# A nanobody against the helices and strands of PaaI

The target was PaaI, a bacterial protein of phenylacetic acid degradation. The site comprised a helical stretch, the loop and strand following it, and the N-terminal segment.

Target sequence: MSIPIVDHLKQQHGFVHGGVISYLADNSITFAGGLALGGNALTSEFKINYLKPAVGSLLVARAHAKGVGKRQAVCQCEIYAVEDGEESLCAIAQGTVVSVSQ

Starting nanobody: EVQLVESGGGLVQAGGSLRLFCAASGFIPNGFDSAWLRQAPGKRREWVALILGGSPPYYADSVKDRFTISRDNAKNTVSLQMNSLKPEDTAIYFCARSVGMDEILWGQGTQVTVSS

A model of the two together, with the target as the first chain:
């Protein structure tokens, strides 16, 4: 999932706000887990580690389902800040996605 | 509650084309992820095409250059153009879309049958 970096999303020092990074990670984990489970799903929990300030014109999240059970999938996500085509890993997240019964 | 409904499936001769549509029964914000998946008889469900945020579409190797996923933000629909269809493309095709912040929904599927 990609979100362009805009001025109102940056902190006082020109870095992307952590809430924006968390939002992207949450959405990416939910989608990856939902595809792995094959049905309607919700993220039940996740955690994020901010590794370094996100600087650039674009955020990219890459999420992968790692442990897929019948009703739960555990997913990992890497978030990169992209500047002039160069990716820099700025956060890592992991979360649990659960199936929603009808 | 938002539900997804696929349409456009049917019977088609090999080499032909079909266009599938995925419509939502309620409001879905633009810019979220969308996918088409398929399940052939006796096989696991597999993804065939993805739109991830603002990134270019991504396709499974088996459908690359034959299928095109598109999103129409004005009509809030996602479509799959399927060209040069082969008998092995026969499957139930499902639409999946992220909705809101923490939720993904699936449609009920539409049958595509490609005859020799």

Every structure and outcome here was a computational prediction, not a laboratory measurement. Each variant was made from the template, the best design up to that point. Mutations were always in the nanobody, and numbering ran sequentially along each chain, without an antibody scheme.

## CDR3 along the helix and strand

The first variant, F to Y at position 32 with E to K at position 103, underperformed in silico. In the template, F32 grazed target Y23 and E103 lay against target L42. The variant had no reliable pose, so neither the added hydroxyl nor the charge reversal could be singled out.

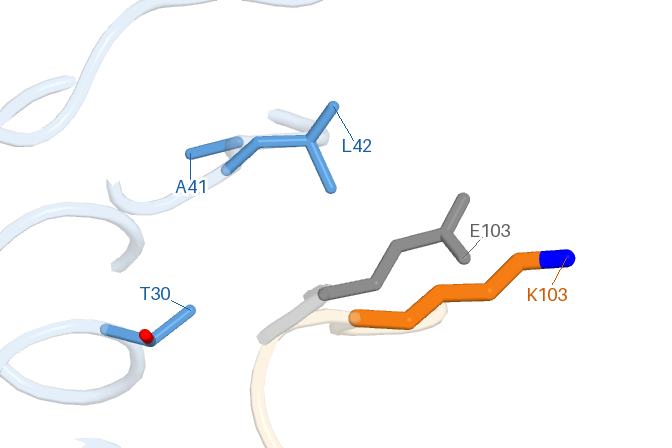
E to K at position 103 near target T30, A41 and L42, with the old side chain gray, the new one orange and the target blue. These views use one predicted model apiece and draw its polar contacts as dashes; only those that persist from model to model count as bonds in the text.

Combining G to N at position 54 with M to R at position 101 reduced predicted binding. G54 had brushed target S2, and M101 had rested on target Y23. A charged group may have suited that ring less than methionine did, but the new contacts were uncertain.

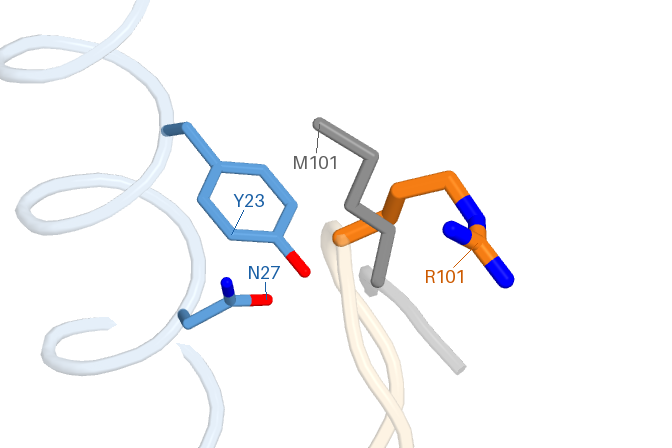
M to R at position 101, with target Y23 and N27.

Alone, D to Y at position 102 had a negative predicted effect. D102 had made a main-chain hydrogen bond with target T43. Tyrosine could in principle keep that bond, so its bulk perhaps disturbed the loop, although no dependable pose emerged to show it.

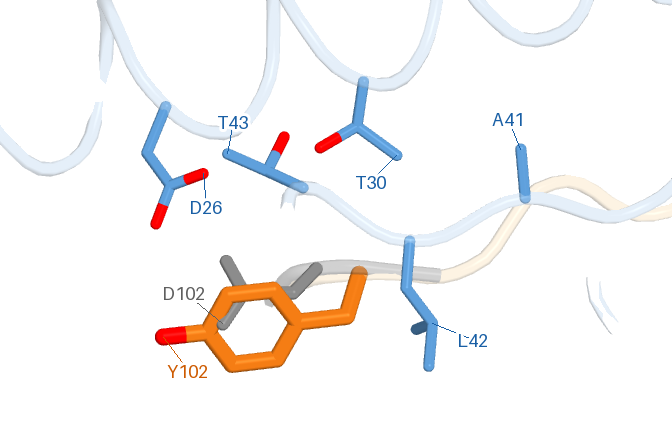
D to Y at position 102, with target D26, T30 and T43.

The variant with S to G at position 98 and E to P at position 103 was predicted to bind worse. S98 had skimmed target F31, while E103 met target L42. The variant could not be placed with confidence, but glycine loosens a backbone and proline constrains it, and either might have upset CDR3's pairing with the target strand.

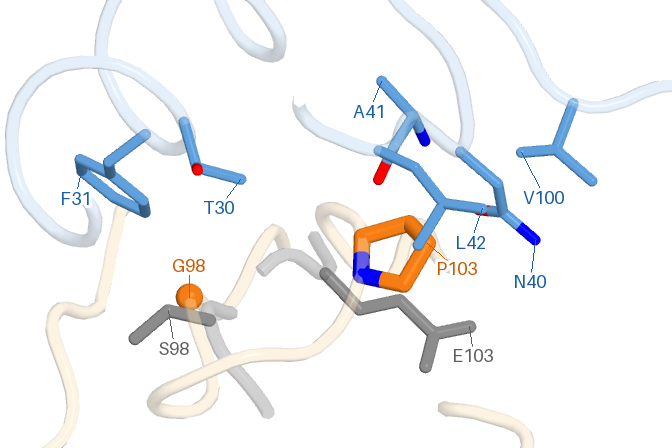
S to G at position 98 and E to P at position 103, overlaid on the template pose, with target F31, A41 and L42.

## The surface around target F31

S to A at position 98 underperformed in silico. It removed only a hydroxyl from a residue at the margin of target F31. With no settled pose for the variant, that faint contact did not explain the loss.

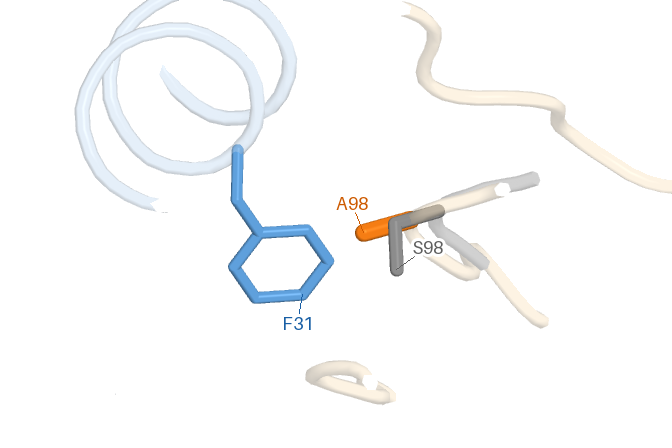
S to A at position 98, beside target F31.

Predicted binding was reduced by D to F at position 33 with Y to F at position 58. D33 had sat against target M1 and F31, whereas Y58 had no consistent partner. Phenylalanine would seem a chemical match for those nonpolar neighbors, but the pose became uncertain, possibly for lack of room.

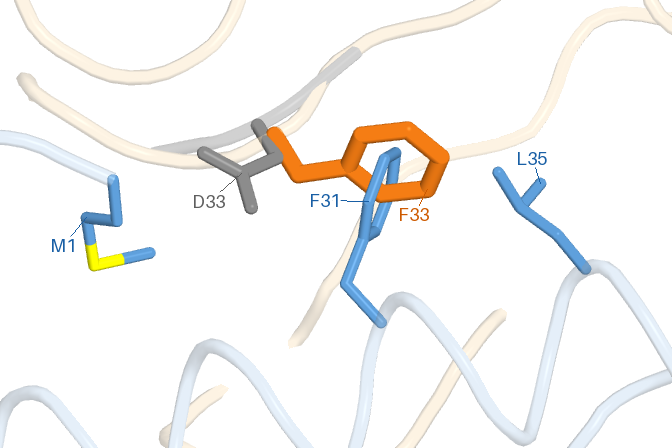
D to F at position 33, overlaid on the template pose, with target M1, F31 and L35.

D to W at position 33 with S to Q at position 98 left predicted binding essentially unchanged, and the template was kept. Both original residues bordered target F31, and their larger replacements had no reliable placement. This result argued against simple crowding at position 33.

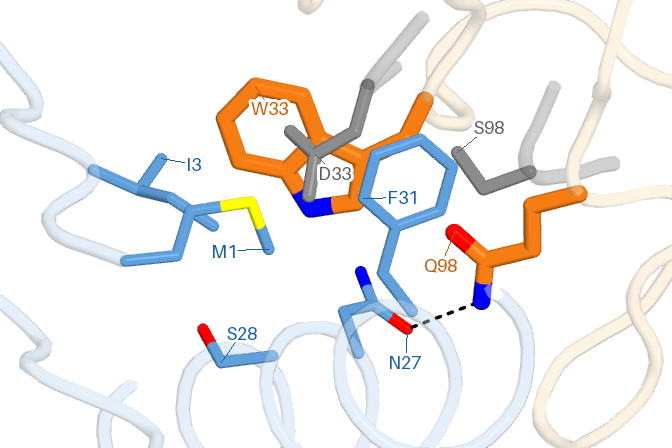
D to W at position 33 and S to Q at position 98, with target M1, N27 and F31.

For R to Y at position 97, the predicted effect was negative. R97 had only grazed target F31, and the variant's contacts were unresolved. At the base of CDR3, arginine may have mattered more for loop shape than for direct contact.

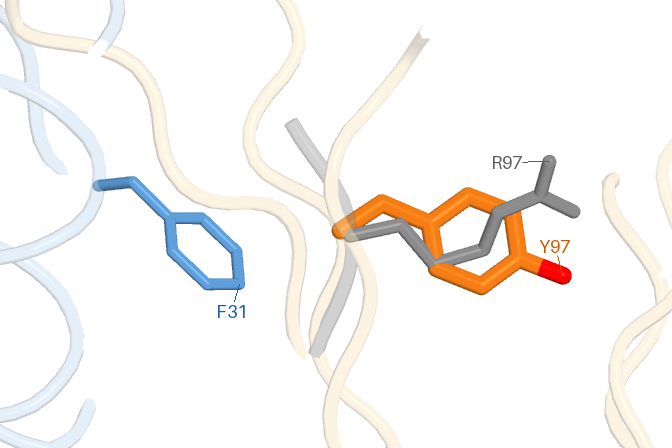
R to Y at position 97, overlaid on the template pose, beside target F31.

With S to T at position 34 and L to F at position 50, the nanobody was predicted to bind worse. Both original residues lightly touched target F31, and L50 also reached target L35. Each mutation added bulk, but without a trustworthy pose the cause remained open.

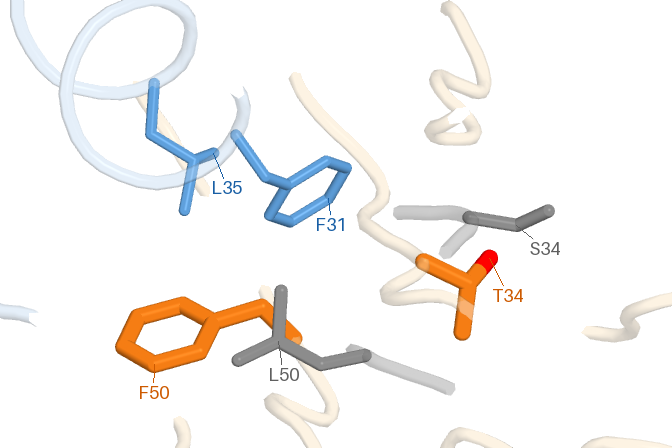
S to T at position 34 and L to F at position 50, with target F31 and L35.

## CDR2 and the C-terminal side of CDR3

G to E at position 54 with L to S at position 105 outperformed the template in silico and replaced it. Position 54 traded a faint contact with target S2 for one with Q11. Leucine had pressed against target N40, which serine only brushed. A small polar residue may have suited that polar neighbor, but the contacts offered no clear explanation, and neither mutation was tested alone.

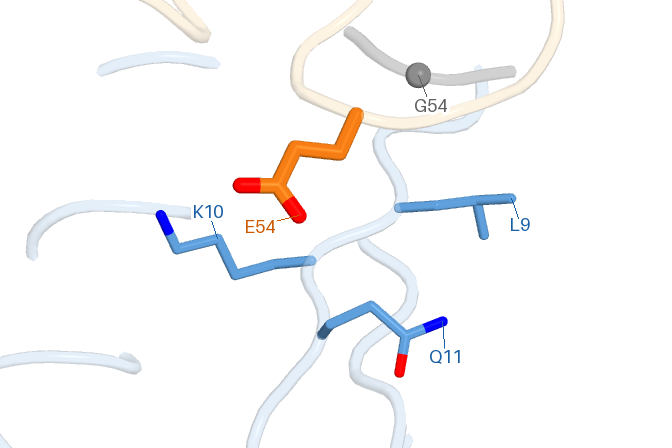
G to E at position 54, with target L9, K10 and Q11.

Y to H at position 58 with S to D at position 98 sharply reduced predicted binding. Y58 had lacked a stable contact, and S98 lay at the edge of target F31. A carboxylate beside that ring could be costly to desolvate, though the variant gave no firm pose to check.

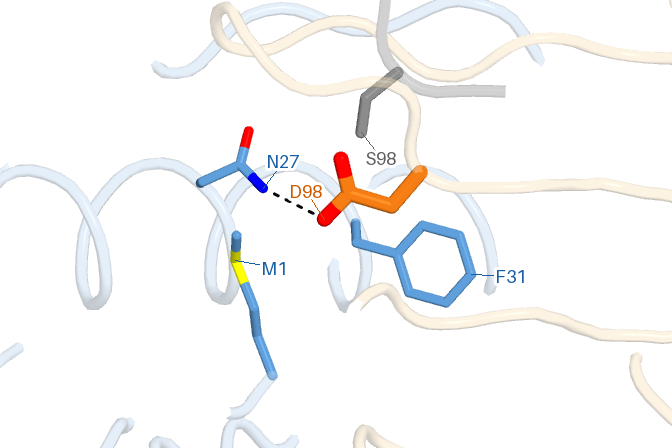
S to D at position 98, with target M1, N27 and F31.

I to V at position 104 improved predicted binding and was carried forward. Isoleucine had contacted target F31, G34 and A41. Valine, one carbon smaller, lay against T30, F31 and G34 and kept the main-chain hydrogen bond to A41. Nanobody A35 also gained contact with target L35, suggesting that the smaller side chain let the helix seat more snugly.

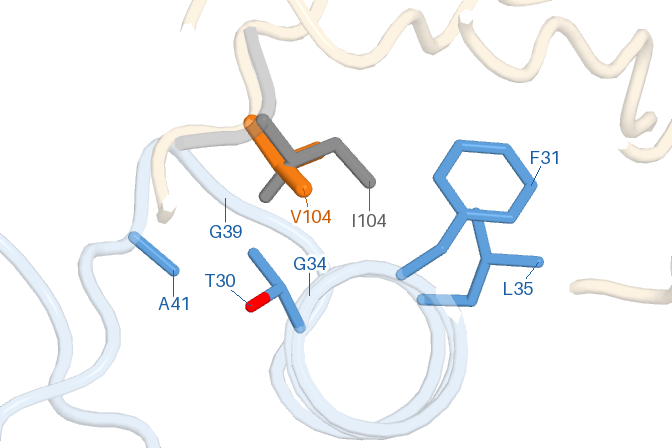
I to V at position 104, with target T30, F31, G34 and A41.

## The helix face and its flanking strands

The pairing of F to L at position 32 and L to A at position 50 underperformed in silico. Like phenylalanine, L32 grazed target Y23, and it also brushed N27. A50 lost leucine's light contacts with target V6 and L35, and nanobody A35 came away from L35 too. Thinner hydrophobic packing was a plausible cause.

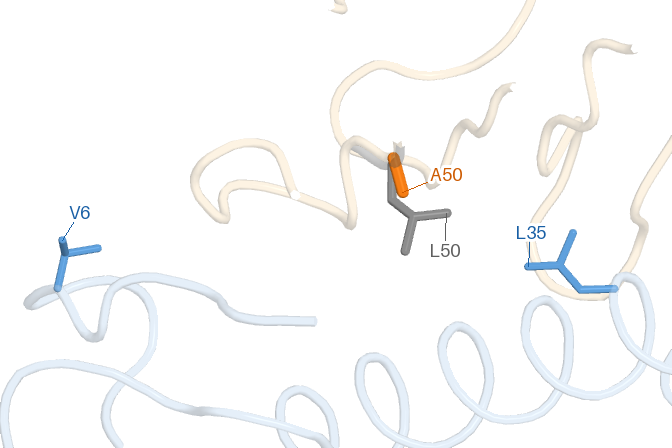
L to A at position 50, with target V6 and L35.

D to T at position 33 with L to F at position 50 had a negative predicted effect. Position 33 stayed on target F31 but exchanged a hydrogen bond to H8 for one to N27, while position 50 moved from target V6 and L35 to P4 and I5. The pose shifted, giving nanobody R45, S98 and W106 new contacts but pulling A35 off target F31 and L35, and L52 off F31. Those central losses apparently outweighed the gains.

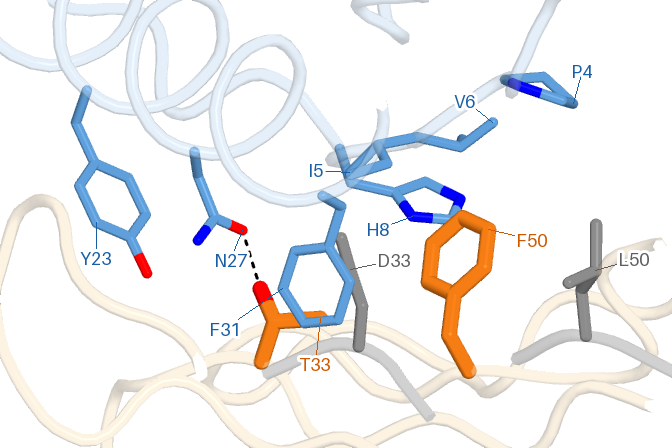
D to T at position 33 and L to F at position 50, with target P4, I5, H8, N27 and F31.

The variant carrying G to N at position 53 and S to L at position 105 was predicted to bind far worse. Position 53 swapped a slight contact with target H8 for one with L9, and the restored leucine again leaned on target N40. These modest changes did not account for so large a loss.

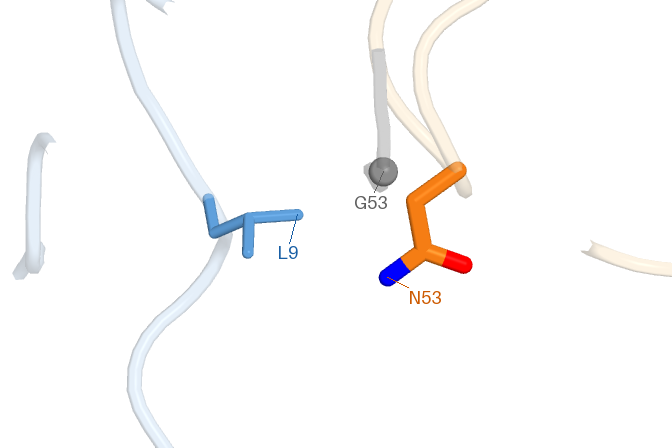
G to N at position 53, beside target L9.

D to S at position 33 with G to N at position 53 improved predicted binding, and this variant became the template. S33 gave up aspartate's hydrogen bond and packing with target H8 but stayed on F31. Where glycine had brushed H8, N53 lay against target D7, hydrogen bonding through both backbone and side chain. Nanobody W47 and L50 gained contact with target I3, and L52 with I5. Since N53 also appeared in the preceding variant, it may have needed serine at position 33, or leucine at position 105 may have masked its value.

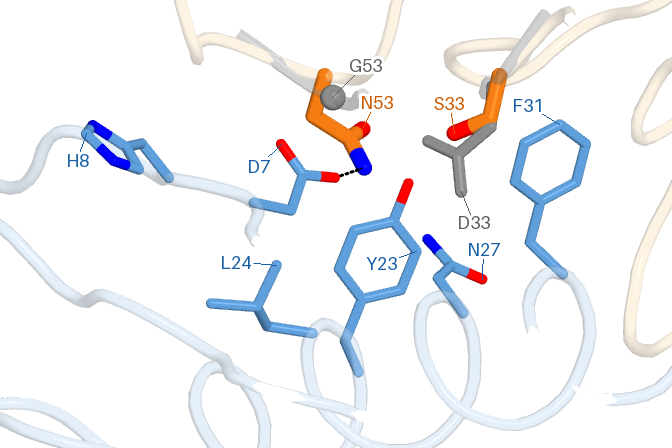
D to S at position 33 and G to N at position 53, with target D7, H8 and F31.

For E to D at position 103 with S to N at position 105, the predicted effect was strongly negative. E103 had rested on target L42, and S105 had skimmed target N40. No convincing pose remained. Aspartate and asparagine both favor strands poorly, so they may have weakened the backbone pairing of V104 between them.

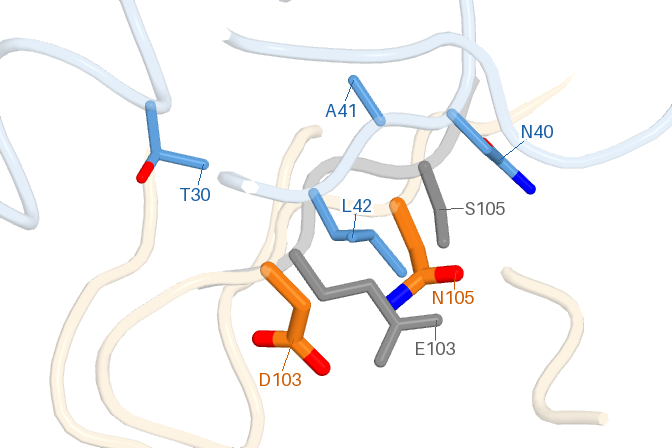
E to D at position 103 and S to N at position 105, with target N40, A41 and L42.

## The whole interface

The best design carried S33, N53, E54, V104 and S105. It far outperformed the start in silico, with moderate confidence in its modelled interface.

Final nanobody: EVQLVESGGGLVQAGGSLRLFCAASGFIPNGFSSAWLRQAPGKRREWVALILNESPPYYADSVKDRFTISRDNAKNTVSLQMNSLKPEDTAIYFCARSVGMDEVSWGQGTQVTVSS

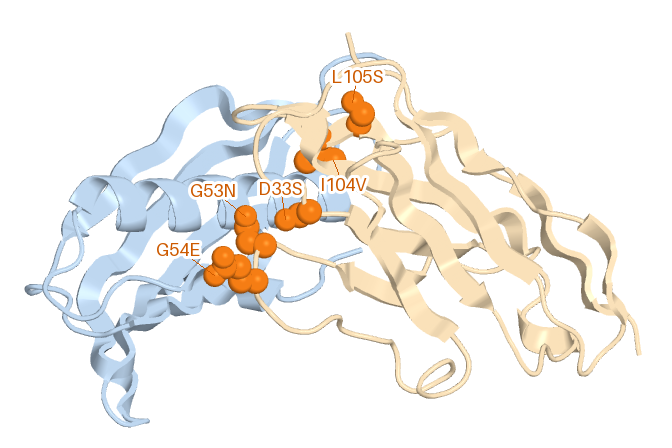
The final complex, with the target pale blue, the nanobody pale orange and side chains differing from the start as orange spheres.

The predictions favored compact side chains at nanobody positions 33, 35 and 104, joined by L52, over target F31 and its helix. Valine at position 104 was the only gain isolated by a single mutation. The backbones of D102 and V104 paired with target T43 and A41, although D102 sat near the like charge of target D26. E103 covered target L42, and framework R45 and W106 hydrogen bonded to the backbone at target G38 and G39, respectively.

Along the target's N-terminal segment, the favored design set polar N53 and E54 against D7 through K10, and hydrophobic W47, L50 and L52 against I3 and I5. Predicted binding suffered with tyrosine at position 97 or 102 and with alanine at position 98. It also fell whenever L50, E103 or S105 was replaced, though always alongside another mutation. Overall, the predictions favored adding contacts at the edges while preserving the packing on F31 and the backbone pairing beside it.